# Designing a minibinder against a Neisseria DUF4123 protein

The target was a DUF4123 domain-containing protein from Neisseria, and the starting design was a 70-residue minibinder.

Target sequence: MFYAKKQVVENFGRKRHQVRSLYAVIDMAAFNPLTRMELDRKQKIGCFTYSVSLFENTPEEIYPDLAPHLCLIESPSFDADEDALNYLHKSEKIRNAVIWLWSSYSLIELQKHLQIFLNSSMKNGREVLFRFYDPRVMPAFLNILQEHQAERFWNKIDQCMFWDARIGQYQLYERKADEK

Starting binder: FKLSDKLSKILELILDSDDDEIVNSKYTAKKETVEYNGKLFYEVEIVFNDDDDDDDDKLRFIVFVPADKN

None of these binders was made or tested; all structures and binding effects were computed.

The site centered on the target's strands around Met122 and Phe130. The binder's N-terminus formed backbone hydrogen bonds with target Asn119 and Ser121, its fourth strand paired with target Leu129 and Arg131, and its helix lay against target Met122. To one side, its second and third strands met target Tyr63 and Leu66.

Each round applied substitutions to the working design, meaning the best binder so far.

## Round 1

The model said Phe1 to Tyr and Leu11 to Pro greatly weakened the interface. Phe1 had nestled among target Phe117, Phe130 and Phe141, while Leu11 touched target Met122. The variant could not be placed reliably and was dropped. Proline may have disrupted the binder's helix, though neither substitution was tried alone.

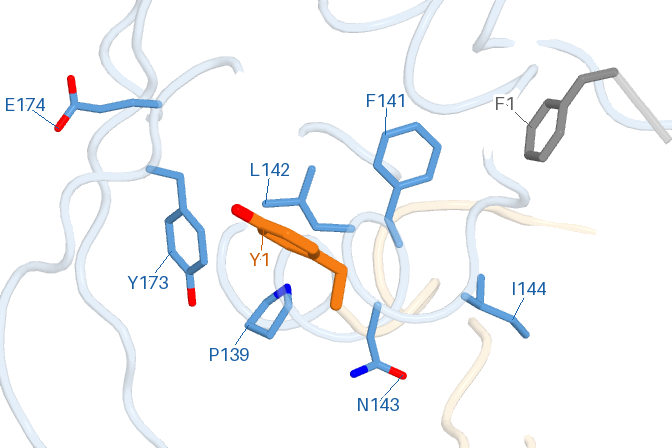
Phe1 (gray) to Tyr (orange), overlaid on the earlier pose, with target residues including Phe141 and Ile144 in blue. Throughout, dashed lines are the polar contacts of just the one model drawn; the text goes by what most predictions agree on, which may be fewer bonds.

## Round 2

Leu3 to Ile and Phe41 to Asn had essentially no predicted effect on binding. Near the N-terminus, isoleucine kept the backbone bond to target Ser121 but lost target Phe130. On the third strand, asparagine traded packing against target Tyr63 and Leu66 for a hydrogen bond to that tyrosine, perhaps an even exchange. Neither was kept.

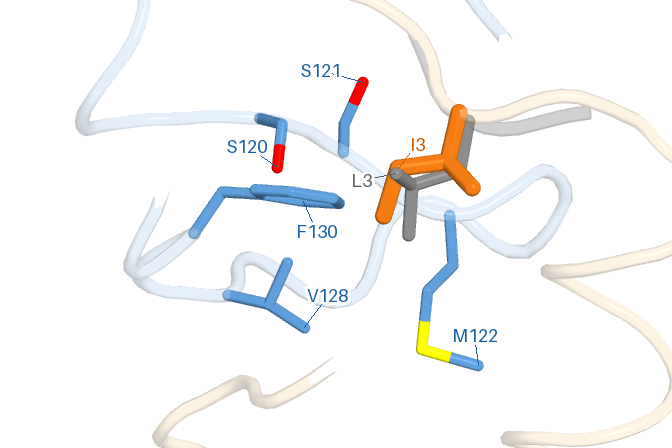
Leu3 to Ile, beside target Ser120, Ser121 and Phe130.

## Round 3

With Leu15 to Ile and Phe61 to Met, the binder was predicted to bind about as tightly as before. Ile15 still reached target Met122 from the helix. On the fourth strand, Met61 retained target Phe130 but gave up Ala140 and Ile144. A new hydrogen bond between binder Lys2 and target Gln149 may have compensated. The working design stayed the same.

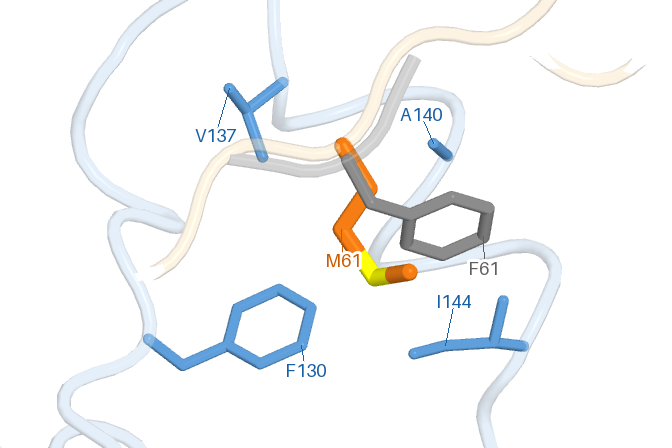
Phe61 to Met, with target Phe130, Ala140 and Ile144.

## Round 4

In the variant combining Phe1 to Lys, Lys39 to Phe, Ile62 to Trp and Val63 to Met, the binder's predicted hold was weaker. Binder Lys39 had touched target Tyr63, and binder Ile62 and Val63 belonged to the pairing strand. Putting a charge among the target's phenylalanines at position 1, or crowding that strand, could have hurt. With no dependable pose, the cause remained uncertain, and the set was discarded.

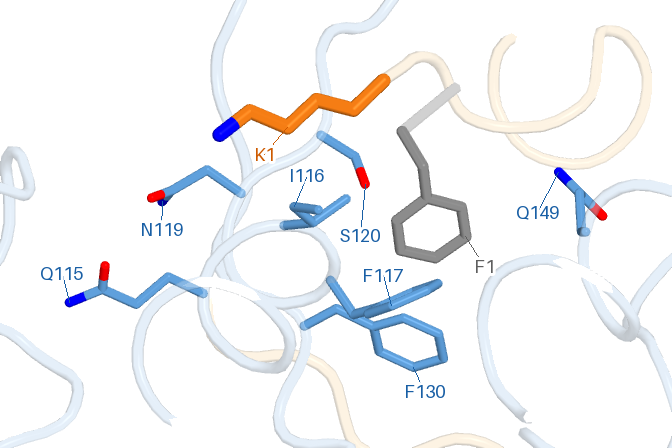
Phe1 to Lys, with target Phe117, Asn119 and Phe130.

## Round 5

According to the model, Phe1 to Leu, Leu15 to Tyr, Asp16 to Asn and Lys39 to His weakened the interface. Of the target's phenylalanines, Leu1 reached only Phe130. Tyr15 left target Met122 to hydrogen-bond with Arg126, His39 stayed against target Tyr63, and position 16 made no lasting contact either way. Reduced hydrophobic packing was a plausible cause, and nothing was carried forward.

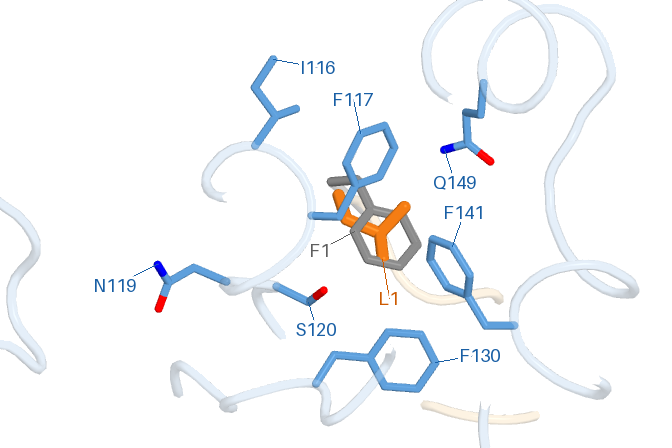
Phe1 to Leu, with target Phe117, Phe130 and Phe141.

## Round 6

For Leu11 to Tyr, Leu59 to Tyr, Val63 to Leu and Phe64 to Asp, the computed effect on binding was unfavorable. No trustworthy complex emerged, and the variant was set aside. Binder Phe64 had covered target Leu66, Leu129 and Arg131, so aspartate may have put a charge too near the leucines. The other substitutions all enlarged side chains already touching the target, which could have caused crowding.

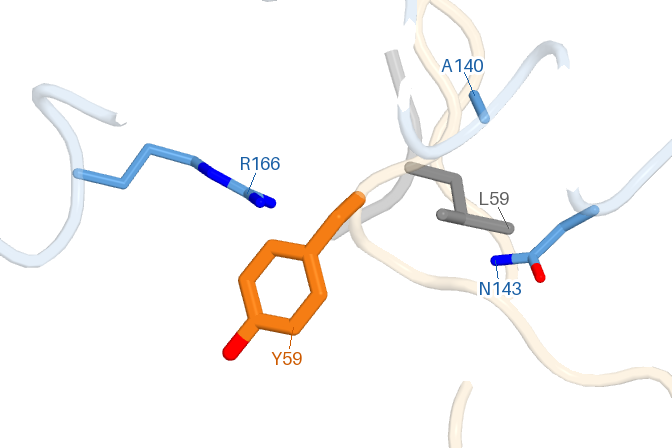
Leu59 to Tyr, with target Ala140, Asn143 and Arg166.

## Round 7

With Ser8 to Gln and Asp56 to Ala, the binder was predicted to bind more tightly. In the helix, Gln8 preserved serine's hydrogen bond to the backbone of target Lys123 but lost its packing. Loop position 56 had no persistent contact before or after. The contacts did not explain the gain, although alanine may have eased repulsion in a long run of binder aspartates. Both substitutions entered the working design.

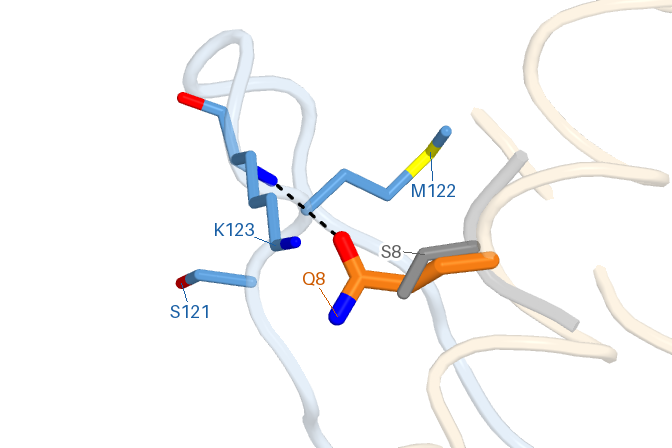
Ser8 to Gln, beside target Ser121, Met122 and Lys123.

## Round 8

In the Tyr36 to Asn and Phe64 to His variant, the modelled hold on the target was stronger. On the second strand, Asn36 left target Ala29 and Asp65, kept Leu66 and picked up Tyr63. His64 lost target Leu66 but maintained the backbone bond to Leu129 and packing against Leu129 and Arg131. Smaller polar side chains may have suited this partly polar patch. Both were carried forward.

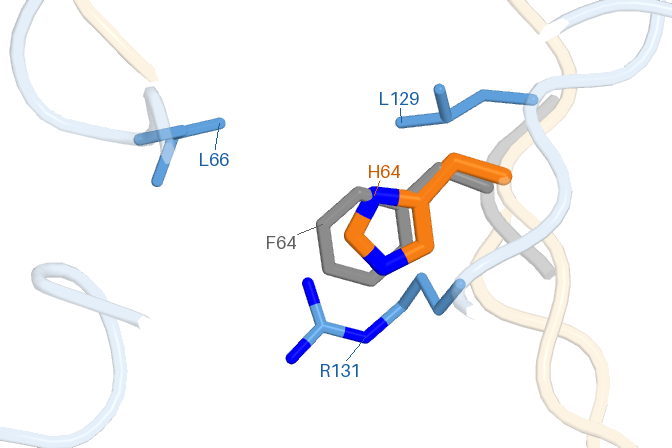
Phe64 to His, with target Leu66, Leu129 and Arg131.

## Round 9

The model indicated that Leu11 to Met and Phe41 to Tyr weakened the interface. Met11 still rested on target Met122, and Tyr41 on target Tyr63 and Leu66, so the contacts offered no explanation. The working design kept its leucine and phenylalanine.

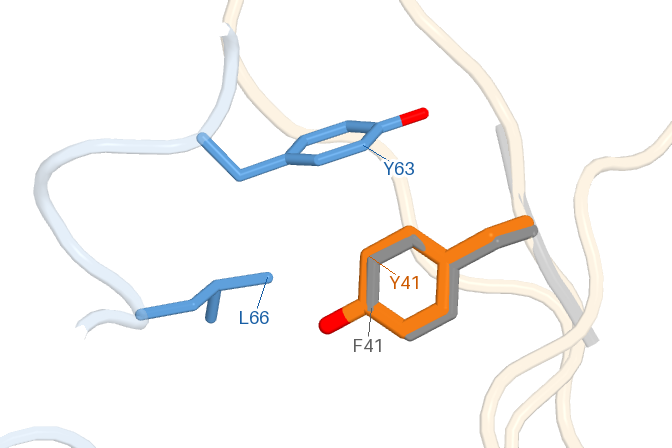
Phe41 to Tyr, beside target Tyr63 and Leu66.

## Round 10

The predicted effect of Gln8 to Gly and Phe61 to Lys was strongly unfavorable. Phe61 had sat against target Phe130, Ala140 and Ile144, a nonpolar surface where lysine's charge would probably be costly. Glycine could also have loosened the helix where Gln8 had bonded to target Lys123. The variant had no reliable pose to distinguish these ideas, and it was dropped.

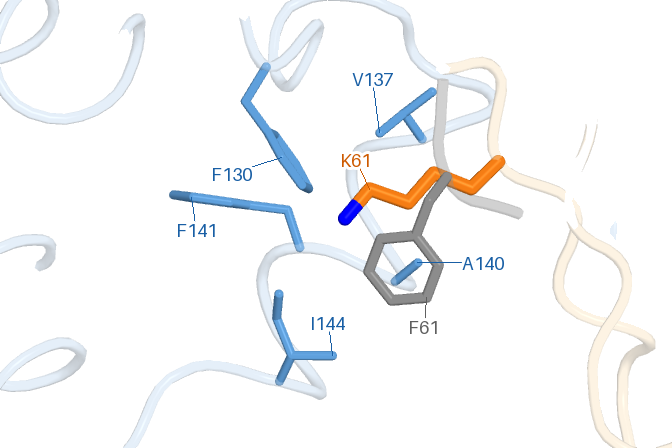
Phe61 to Lys, overlaid on the earlier pose, with target Phe130, Ala140 and Ile144.

## Round 11

With Leu15 to Ile and Leu59 to Tyr, the binder was expected to bind far less tightly. Ile15 only grazed target Met122 and Arg126, where leucine had packed. In its loop, Tyr59 kept target Ala140 and Asn143 and added Pro139. Because Ile15 had been tolerated in round 3, suspicion fell on the bulky tyrosine, although the surrounding design had since changed. Neither was adopted.

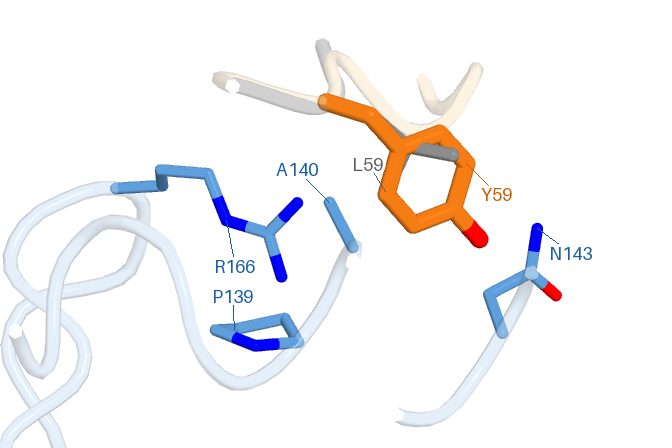
Leu59 to Tyr, with target Pro139, Ala140 and Asn143.

## Round 12

In the Lys39 to Ile and Lys58 to Tyr variant, the computed hold was about the same. Like lysine, Ile39 leaned on the target's Ile62 and Tyr63, suggesting that this contact needed no charge. Loop position 58 went from brushing target Arg166 to making a backbone hydrogen bond with it, without evident benefit. The working design stood.

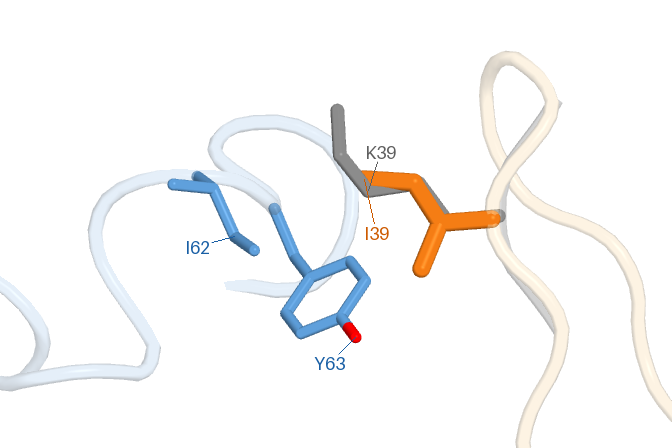
Lys39 to Ile, beside target Ile62 and Tyr63.

## Round 13

The model said Leu11 to Val, Phe41 to Arg, Ala56 to Leu and Leu59 to Phe weakened the interface. Val11 kept target Met122, and position 56 still only skimmed target Arg166. However, Arg41 lost target Tyr63, Phe59 lost target Asn143, and binder Leu15 slipped off target Met122. These losses may have outweighed a new hydrogen bond from binder Glu12 to target Asn124. The set was rejected.

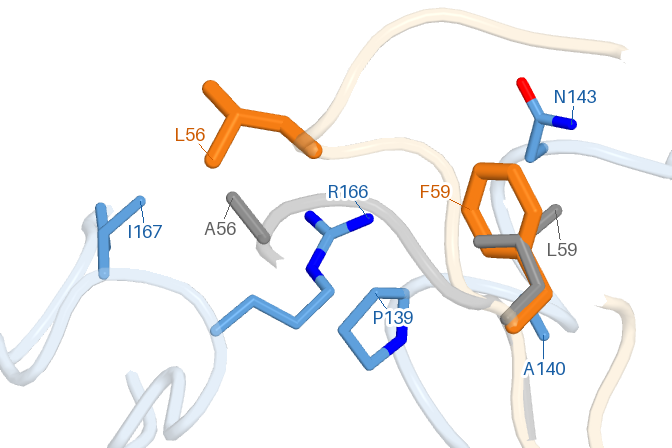
Leu59 to Phe and Ala56 to Leu, with target Ala140, Asn143 and Arg166.

## Round 14

Together, Phe1 to Met, Val34 to Arg, Leu59 to Gln and Phe61 to Tyr had a favorable predicted effect on binding. Met1 retained target Phe117, Phe130 and Phe141, exchanged Leu145 for Ile144, and regained a backbone bond to Asn119. Its flexible, nonpolar chain may have fitted this cluster well.

Tyr61 preserved the old ring's contacts, Gln59 kept target Ala140 but not Asn143, and position 34 on the second strand still made no steady contact. All were carried forward, though none could be credited individually.

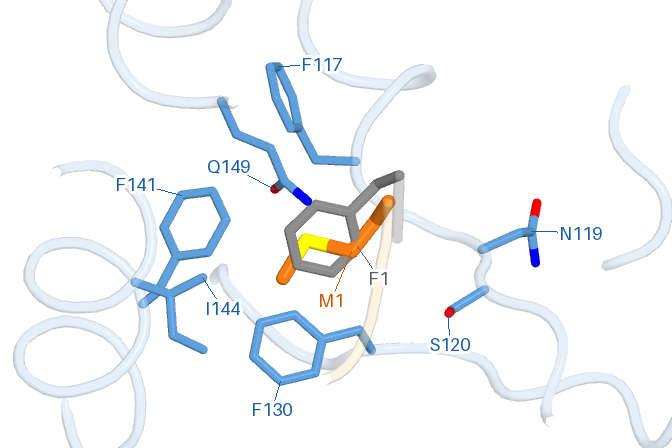
Phe1 to Met, with target Phe117, Asn119, Phe130, Phe141 and Ile144.

## Round 15

With Phe41 to Tyr and Ile62 to Leu, the binder was predicted to bind less tightly. Tyr41 kept target Tyr63 and Leu66. Binder Leu62 held its backbone pairing with target Arg131 but lost Val137, so the strand-favoring isoleucine may have fitted better. Tyr41 had also featured in the round 9 setback and could have contributed. Neither was kept.

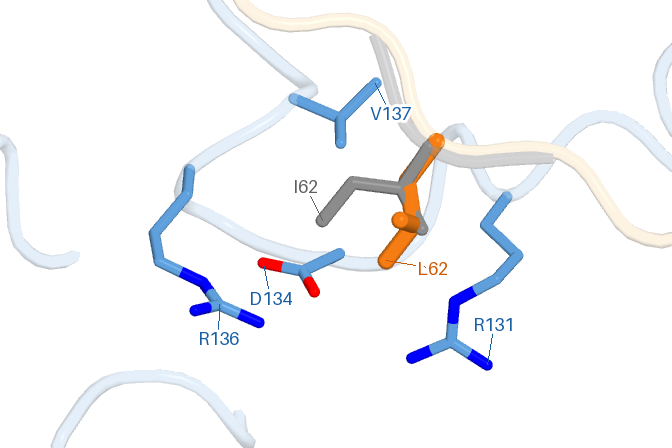
Binder Ile62 to Leu, with target Arg131 and Val137.

## The final design

The best design came from round 14 and was predicted to be far better than the start, with a confidently modelled interface. It combined Phe1 to Met, Ser8 to Gln, Val34 to Arg, Tyr36 to Asn, Asp56 to Ala, Leu59 to Gln, Phe61 to Tyr and Phe64 to His.

Final binder: MKLSDKLQKILELILDSDDDEIVNSKYTAKKETRENNGKLFYEVEIVFNDDDDDDADKQRYIVHVPADKN

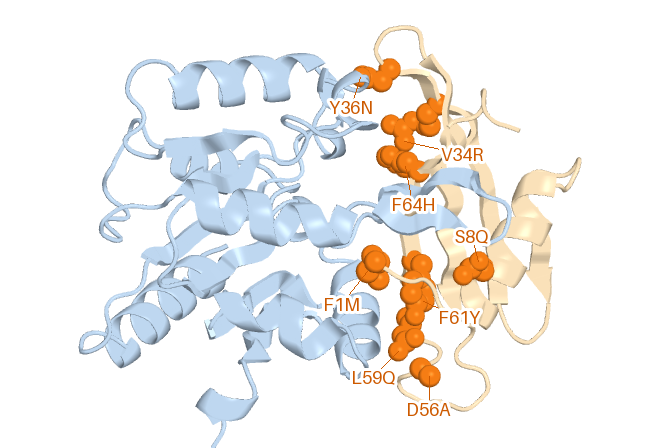
The final complex, with the target in pale blue, the binder in pale orange and its substituted side chains as orange spheres.

## What this target wants

Substitutions always came in groups, so preferences at single positions were inferences. The predictions favored hydrophobic cover around target Phe130: methionine or phenylalanine at binder position 1, and tyrosine or phenylalanine at 61, where methionine was also tolerated. Alongside, they favored backbone pairing with target Leu129 and Arg131, through a binder strand carrying Ile62, Val63 and histidine or phenylalanine at 64.

Around that core, the favored binder had Leu11 and Leu15 against target Met122, a hydrogen bond from position 8 to target Lys123, and Asn36 and Phe41 against target Tyr63 and Leu66.

The predictions went against variants with a charge at binder position 1, 61 or 64, proline or glycine in the helix, an aromatic ring at 59, or tyrosine or arginine at 41. Variants with leucine or tyrosine at position 1 also fared worse, suggesting that shape mattered there as well as hydrophobicity.